The starting design was a 72-residue minibinder directed against nitrogen regulatory protein P-II from Alphaproteobacteria.

Target sequence: MASSILFVVVEQLHEASVLEAMRKAEISSFTRVLGTGGGIRERLNRPVDVVKAVLFCEVPQGKMPVLLEALREVAKLDVPGRGIAFALPTRDVLHFGSDKEKVPSA

Starting binder: MTEEEILKILREALREREEIRARYRKAGIKVPKKLLEESALLTVEIGFRKAGLDPNFKLEGTEVVGDNADEN

Predicted starting complex, target first:
């Protein structure tokens, strides 16, 4: 079953609602990076120096719809300026055979 | 250097770090914080580049939750 790595970028004050959404989707393992800069200021409004949280986690295909719905409902990520979320196939980030064959893809 | 070449370098660097992290875990030794931070930054840069976002990101802190679920 294919998996993806989901990235969520929000101002730090909105991080709690993202964590709640992740809990509802039963995602308990993630990495959190705090920082400033990057292109995300254009997506999160003008405060350039505001600390942002980038959370990422590997999400099994079956959990992704529930997680995205929770992010829209609980974290309000569909509201302009609240944040962004995007997913990449795990193979686009971690390119190694974790023992055996990778799923063939273009 | 093309974007594809940059991404290949970043993914290789991340792969190397994940392999080293796996060795620490197998040995029962706590993964050094610097290694966790480097892995996280590489992952973010790869993700931002793939999403078309500016990868210039100044780190303020890093935390990994549940990734080493082999606690006793």
């Amino acid at each position: 079953m294919a998996s993806s790595i989901l990235f969520v970028v929000v101002e730090q004050l909105h991080e709690a609602s993202v964590l709640e959404a992740m809990r509802k989707a039963e995602i308990s393992s993630f990495t959190r990076v705090l920082g400033t800069g990057g292109g995300i200021r254009e997506r999160l409004n003008r405060p350039v120096d505001v600390v942002k949280a980038v959370l990422f986690c590997e999400v099994p295909q079956g959990k992704m719809p529930v997680l995205l719905e929770a992010l829209r409902e609980v974290a309000k990520l569909d509201v302009p300026g609240r944040g962004i979320a995007f997913a990449l196939p795990t193979r686009d980030v971690l390119h190694f055979g974790s023992d055996k064959e990778k799923v063939p893809s273009a | 250097m093309t974007e594809e070449e940059i991404l290949k370098i970043l993914r290789e660097a991340l792969r190397e770090r994940e392999e080293i992290r796996a060795r620490y875990r197998k040995a029962g030794i706590k993964v050094p914080k610097k290694l966790l931070e480097e892995s996280a930054l590489l992952t973010v840069e790869i993700g931002f580049r793939k999403a078309g976002l500016d990868p210039n990101f100044k780190l303020e802190g890093t935390e990994v939750v549940g990734d080493n679920a082999d606690e006793n």

The binder's second helix lay across the target's sheet, meeting Phe7, Val9, Val54, Phe56 and Phe86 there. A loop and strand followed, hydrogen-bonding along the target's backbone between Phe30 and Gly39, while the first helix rested against target residues Val93 to His95. All structures were computed rather than measured, as was every verdict on whether a mutation helped binding, hurt it or left it alone. Each mutant was built on and compared with the template, the best design up to that point.

## Mutant 1: position 47

Changing glycine 47 to tryptophan was predicted to destabilize the complex severely. This second-helix glycine had only grazed the target's Phe7, Phe86 and Leu88, and the mutant could not be placed reliably. The helix probably sat too close to the sheet to admit an indole ring.

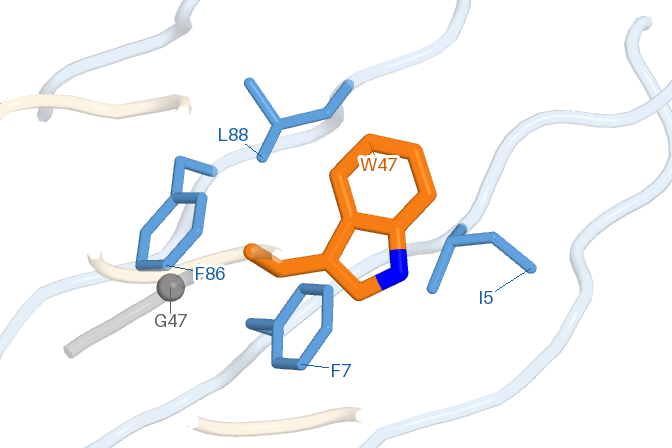
Glycine 47 to tryptophan near target Phe7, Phe86 and Leu88, with the old side chain gray, the new one orange and target residues blue. The close-ups each come from a single predicted structure, whose polar contacts are dashed; the text goes by what most predictions agree on, which may be fewer bonds.

## Mutant 2: positions 40 and 60

Alanine 40 to aspartate, together with glutamate 60 to lysine, was predicted to be highly deleterious. The binder's Ala40 had rested on target Phe56, and its Glu60 had made a backbone hydrogen bond with target Leu34. No dependable binding mode emerged. A carboxylate against an aromatic ring is a plausible liability, but this pair alone could not assign blame.

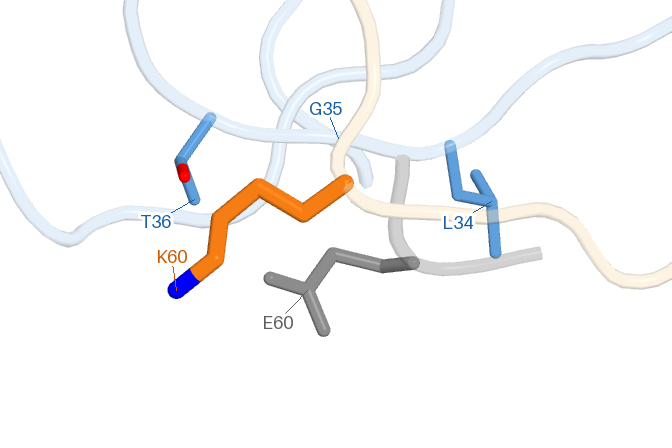
Glutamate 60 to lysine, overlaid on the template's pose, with target Leu34, Gly35 and Thr36.

## Mutant 3: position 66

With glycine 66 changed to leucine, the design was expected to be a much weaker binder. The glycine lay just past the binder's strand, brushing target Ser28 and Ser29, and the mutant's placement was uncertain. The loop may need glycine's small size or unusual backbone freedom.

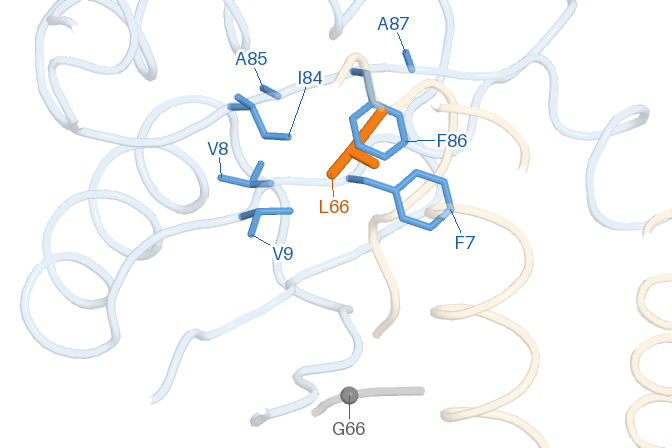
Glycine 66 to leucine, overlaid on the template's pose, with target Phe7 to Val9 and Ile84 to Ala87.

## Mutant 4: position 51

Alanine 51 to lysine made binding far less likely, by the model. The alanine, on the second helix, had touched the target's Phe86, whereas the mutant found no convincing fit. A long, charged side chain presumably suited this close, nonpolar contact poorly.

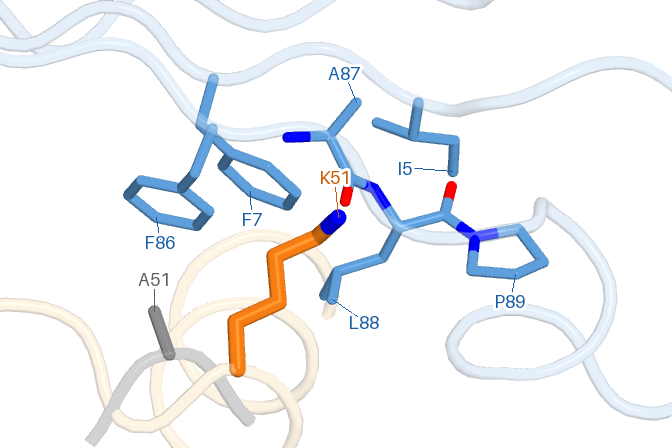
Alanine 51 to lysine, overlaid on the template's pose, with target Phe7, Phe86 and Leu88.

## Mutant 5: positions 57 and 67

Pairing phenylalanine 57 to leucine with aspartate 67 to glutamine was predicted to be very harmful. The binder's Phe57 had spread over target Val33 to Thr36 and Val54, while the backbone of its Asp67 bonded to target Ser29. The model could not settle on a complex. Losing the broad ring may have mattered, though neither mutation was tested alone.

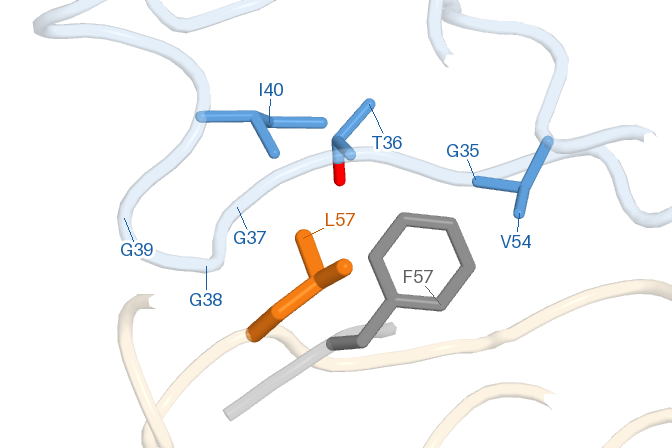
Phenylalanine 57 to leucine, overlaid on the template's pose, with target Gly35 to Ile40 and Val54.

## Mutant 6: position 44

A large destabilization was predicted for valine 44 to tryptophan. From the second helix, the valine had nestled against the target's Val33 and Phe56. The mutant had no trustworthy orientation, suggesting that extra hydrophobic bulk could not fit in this already occupied space.

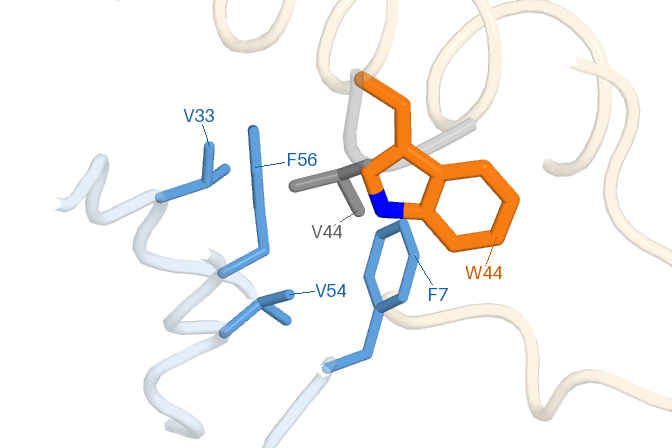
Valine 44 to tryptophan with target Phe7, Val33, Val54 and Phe56.

## Mutant 7: positions 57 and 59

The mutant carrying phenylalanine 57 to tyrosine and leucine 59 to methionine was expected to bind much more weakly. Beside the extensive contacts of Phe57, the binder's Leu59 had only skimmed target Val33 to Gly35. The resulting complex was too uncertain to interpret. Tyrosine's hydroxyl may have lacked room or a partner, but the methionine could also have been responsible.

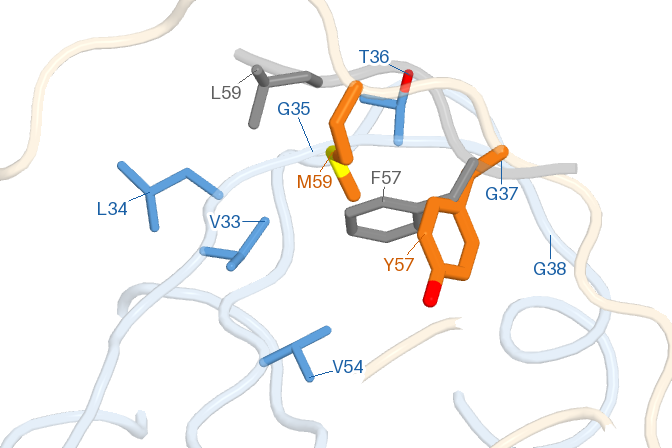
Phenylalanine 57 to tyrosine and leucine 59 to methionine, overlaid on the template's pose, with target Val33 to Gly38 and Val54.

## Mutant 8: position 53

Leucine 53 to arginine was predicted to be strongly deleterious. This loop leucine had covered the target's Ile84 and Phe86, and no reliable arrangement was found with arginine. Replacing a hydrocarbon contact with a charged group that prefers water was the likely cost.

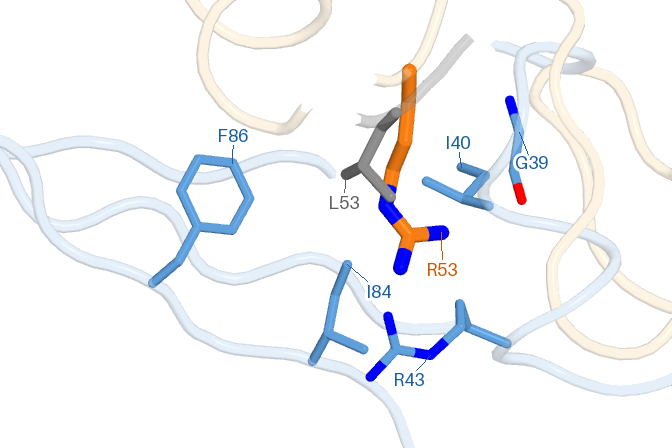
Leucine 53 to arginine, overlaid on the template's pose, with target Arg43, Ile84 and Phe86.

## Mutant 9: position 66

By the model, glycine 66 to methionine left the design far less likely to bind. The light contact with target Ser28 and Ser29 gave way to an undetermined pose. Methionine is unbranched and more pliable than leucine, so branching alone seemed not to be the problem here.

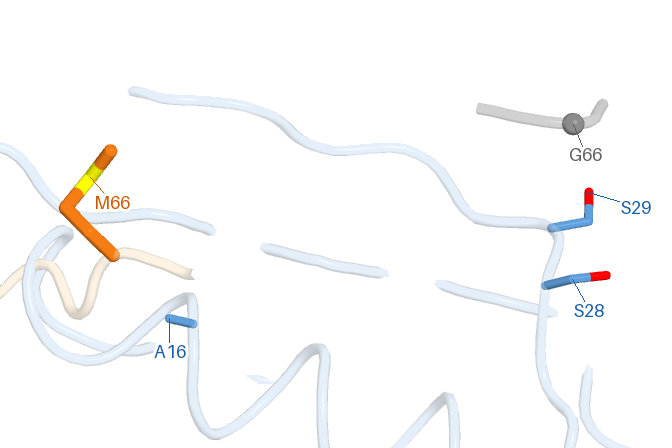
Glycine 66 to methionine, overlaid on the template's pose, with target Ala16, Ser28 and Ser29.

## Mutant 10: position 61

Mutating glycine 61 to isoleucine was predicted to destabilize the complex. The isoleucine reached the target's Val33, but this strand position lost its backbone hydrogen bond to target Leu34. The binder shifted, and its Asp54 let go of target Gly38 and Gly39. The new side-chain contact apparently did not repay the disturbed backbone pairing.

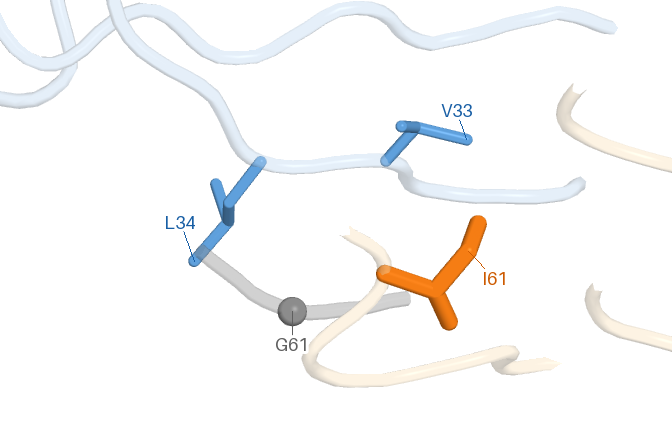
Glycine 61 to isoleucine with target Val33 and Leu34.

## Mutant 11: position 44

Valine 44 to phenylalanine was predicted to do great harm. Where valine had fitted against target Val33 and Phe56, the aromatic ring yielded no credible complex. As with tryptophan, crowding between helix and sheet was the simplest explanation.

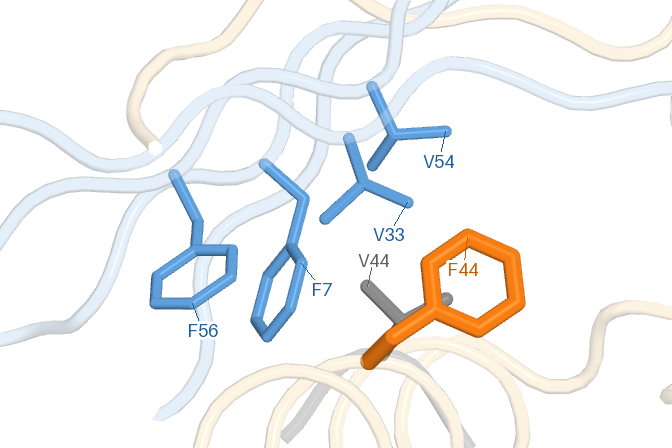
Valine 44 to phenylalanine, overlaid on the template's pose, with target Phe7, Val33, Val54 and Phe56.

## Mutant 12: position 60

Glutamate 60 to lysine, on its own, was predicted to be beneficial. Lysine kept the backbone hydrogen bond to target Leu34 and the contacts with Leu34 and Gly35, while the binder's Asp54 lost some contact with target Gly39. These contacts did not explain the gain, although the charge reversal may have improved the overall electrostatics. The result pointed to Asp40 as the harmful change in mutant 2. Lys60 entered the template.

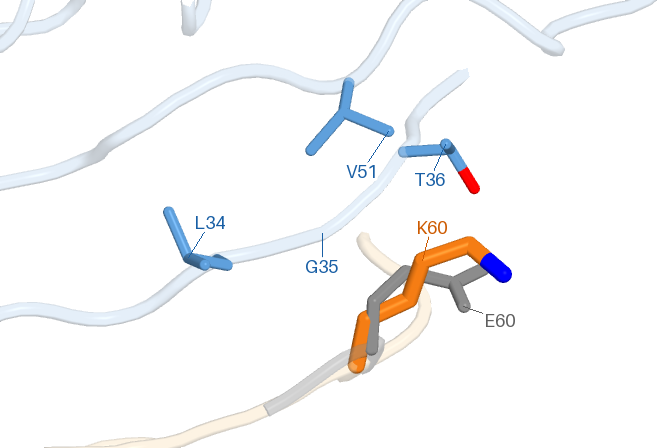
Glutamate 60 to lysine with target Leu34, Gly35, Thr36 and Val51.

## Mutant 13: positions 44 and 48

Valine 44 to isoleucine plus phenylalanine 48 to methionine gave what was expected to be a far weaker binder. In the template, Val44 met target Val33, Val54 and Phe56, and Phe48 met target Val9, Val54 and Phe86. The mutant could not be positioned with any certainty. Both mutations preserved hydrophobicity, so shape probably mattered, though their effects could not be separated.

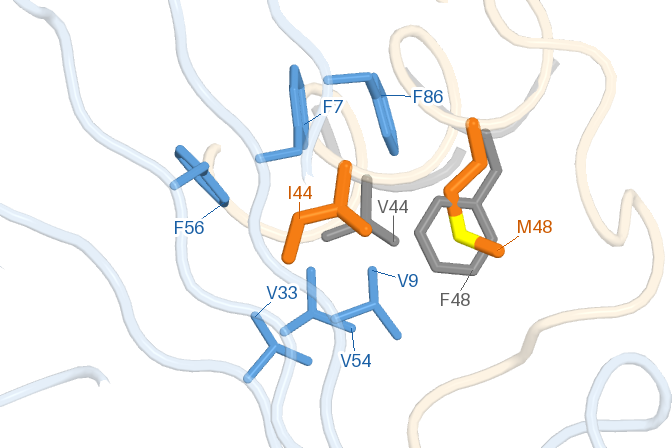
Valine 44 to isoleucine and phenylalanine 48 to methionine, overlaid on the template's pose, with target Val9, Val54, Phe56 and Phe86.

## Mutant 14: position 62

Threonine 62 to valine was predicted to stabilize the complex. Both residues made only glancing contact with target Thr31 to Val33, but the target's Val33 now met the binder's Leu59 instead of its Val44. Valine matches threonine's shape with a methyl in place of the hydroxyl, and may have helped the strand settle. Val62 was carried forward.

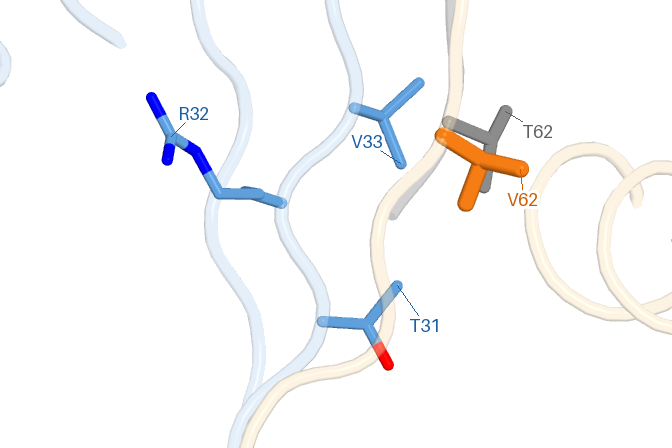
Threonine 62 to valine with target Thr31, Arg32 and Val33.

## Mutant 15: positions 51 and 64

Combining alanine 51 to phenylalanine with valine 64 to glutamine sharply lowered the modelled likelihood of binding. The binder's Ala51 had sat against target Phe86, and its Val64 had lightly touched target Phe30 and Thr31. No well-defined complex resulted. Crowding at position 51 would agree with the lysine mutant, but glutamine could also have weakened the strand.

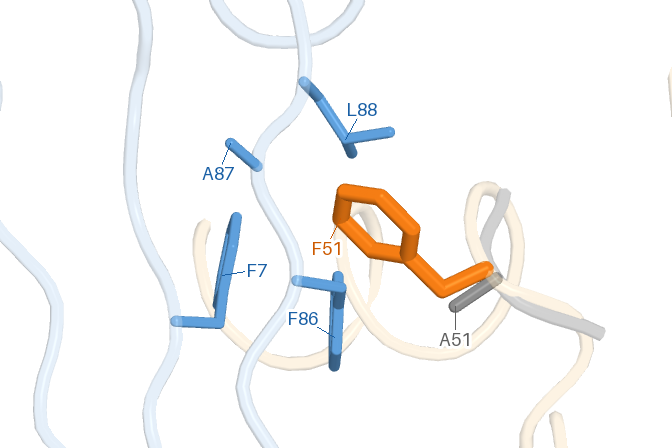
Alanine 51 to phenylalanine, overlaid on the template's pose, with target Phe7, Phe86 and Leu88.

## Mutant 16: positions 16 and 71

Glutamate 16 to isoleucine and glutamate 71 to aspartate were together predicted to be helpful. Neither position, in the first helix and the tail respectively, touched the target consistently before or after. The binder's Arg11 even lost a hydrogen bond to the backbone of target Asp92, and its Glu18 lost contact with target Leu94. The contacts thus offered no explanation, and neither mutation could take the credit alone. Both joined the template.

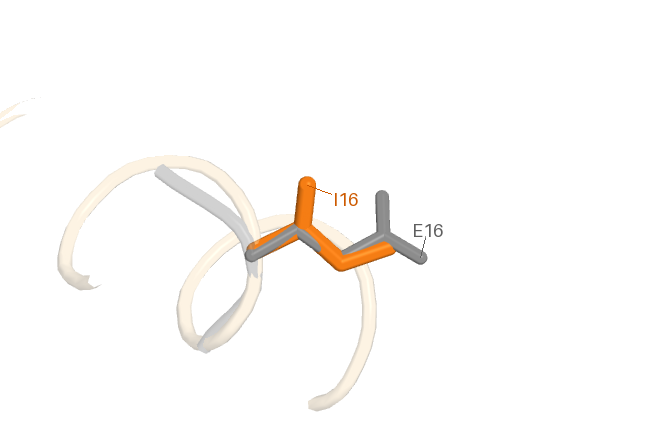
Glutamate 16 to isoleucine, with no target residue near enough to be drawn.

## Mutant 17: position 11

Arginine 11 to methionine was predicted to be neutral. Methionine kept this first-helix position against target Asp92 and Val93 and added His95. The binder's Glu18 gained contact with target Leu94 and its Asp67 bonded to target Ser29, but its Lys50 lost a salt bridge to target Asp92. Gains and losses seemed to cancel, and the template kept arginine.

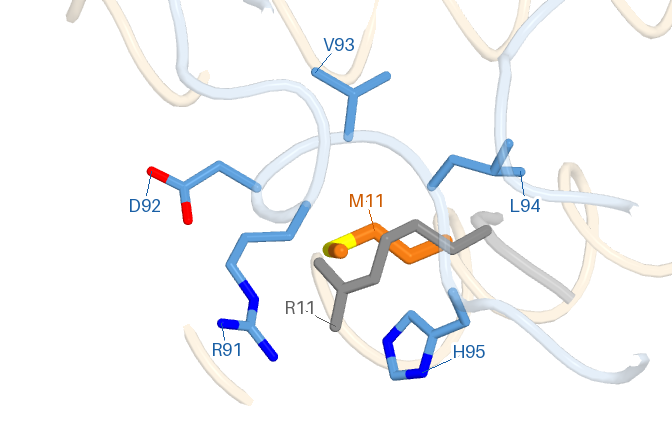
Arginine 11 to methionine with target Arg91 to His95.

## Mutant 18: position 66

For glycine 66 to phenylalanine, the prediction was strongly deleterious. The ring still only brushed target Ser28 and Ser29, yet the first helix's contacts changed. The binder's Leu7 met target Pro89 to Arg91, while its Arg11 left target Asp92 and its Leu14 left target Val93 and Leu94. A bulky residue in this loop may have unsettled the whole binder's seating.

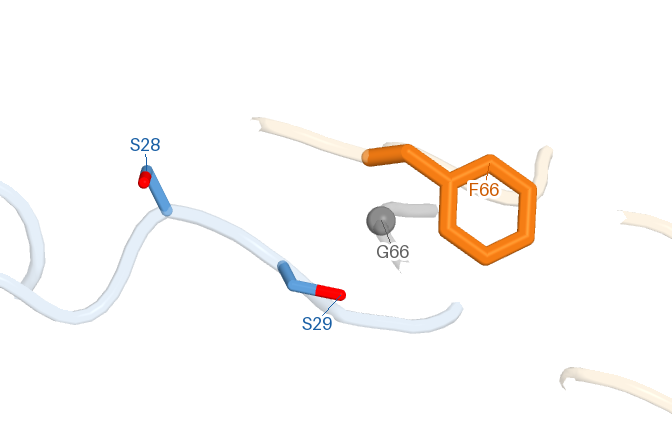
Glycine 66 to phenylalanine with target Ser28 and Ser29.

## Mutant 19: position 11

Arginine 11 to lysine was predicted to be harmless, with no clear benefit. Lysine stayed against target Asp92 and Val93 and hydrogen-bonded to the backbone of target Arg91, while the binder's Asp67 gained bonds to target Ser29. Since methionine had done about as well, a long side chain seemed to suffice here, charged or not. The template was unchanged.

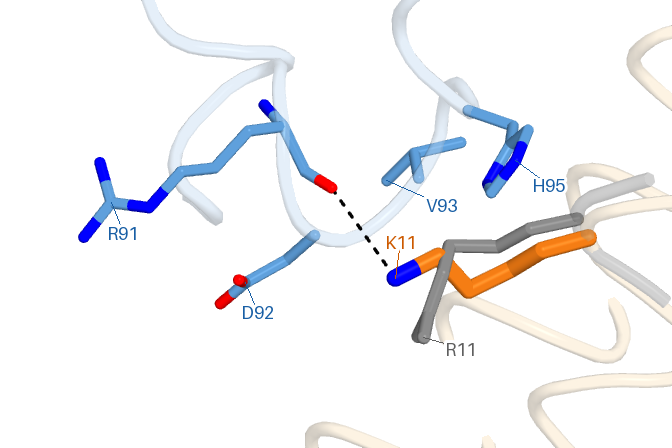
Arginine 11 to lysine with target Arg91, Asp92, Val93 and His95.

## The resulting design

The best design was mutant 16, which carried glutamate 16 to isoleucine, glutamate 60 to lysine, threonine 62 to valine and glutamate 71 to aspartate. It had a confidently modelled interface and was expected to be a much stronger binder than the starting design.

Final binder: MTEEEILKILREALRIREEIRARYRKAGIKVPKKLLEESALLTVEIGFRKAGLDPNFKLKGVEVVGDNADDN

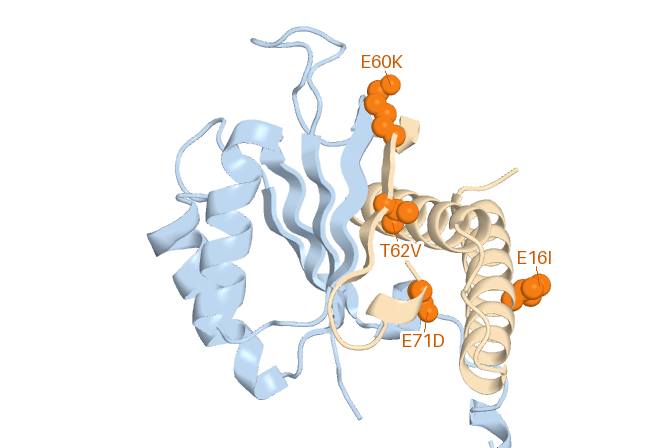
The final complex, with the target pale blue, the binder pale orange and the side chains that differ from the start as orange spheres.

The predictions favored a close, nonpolar fit to the target's sheet. On the binder, that meant small residues at Ala40, Gly47 and Ala51 facing target Phe56 and Phe86, a compact Val44 against target Val54 and Phe56, and Leu53 over target Ile84 and Phe86. The binder's Phe48 and Phe57 supplied broad aromatic contacts, although they were only ever mutated alongside another position.

The target's exposed strand and following loop were best met by backbone hydrogen bonds from binder residues 54 to 65, with a salt bridge from the binder's Glu63 to target Arg32. Along this stretch the model preferred Lys60 and Val62. Near target Asp92 to His95, the binder's Leu14, Arg15, Ile46 and Lys50 completed the interface, and position 11 accepted arginine, lysine or methionine.

The predictions argued against adding bulk or charge where the second helix and its following loop met the sheet, and against replacing the binder's Gly47, Gly61 or Gly66 with large side chains. They favored preserving that fit and making changes at its margins.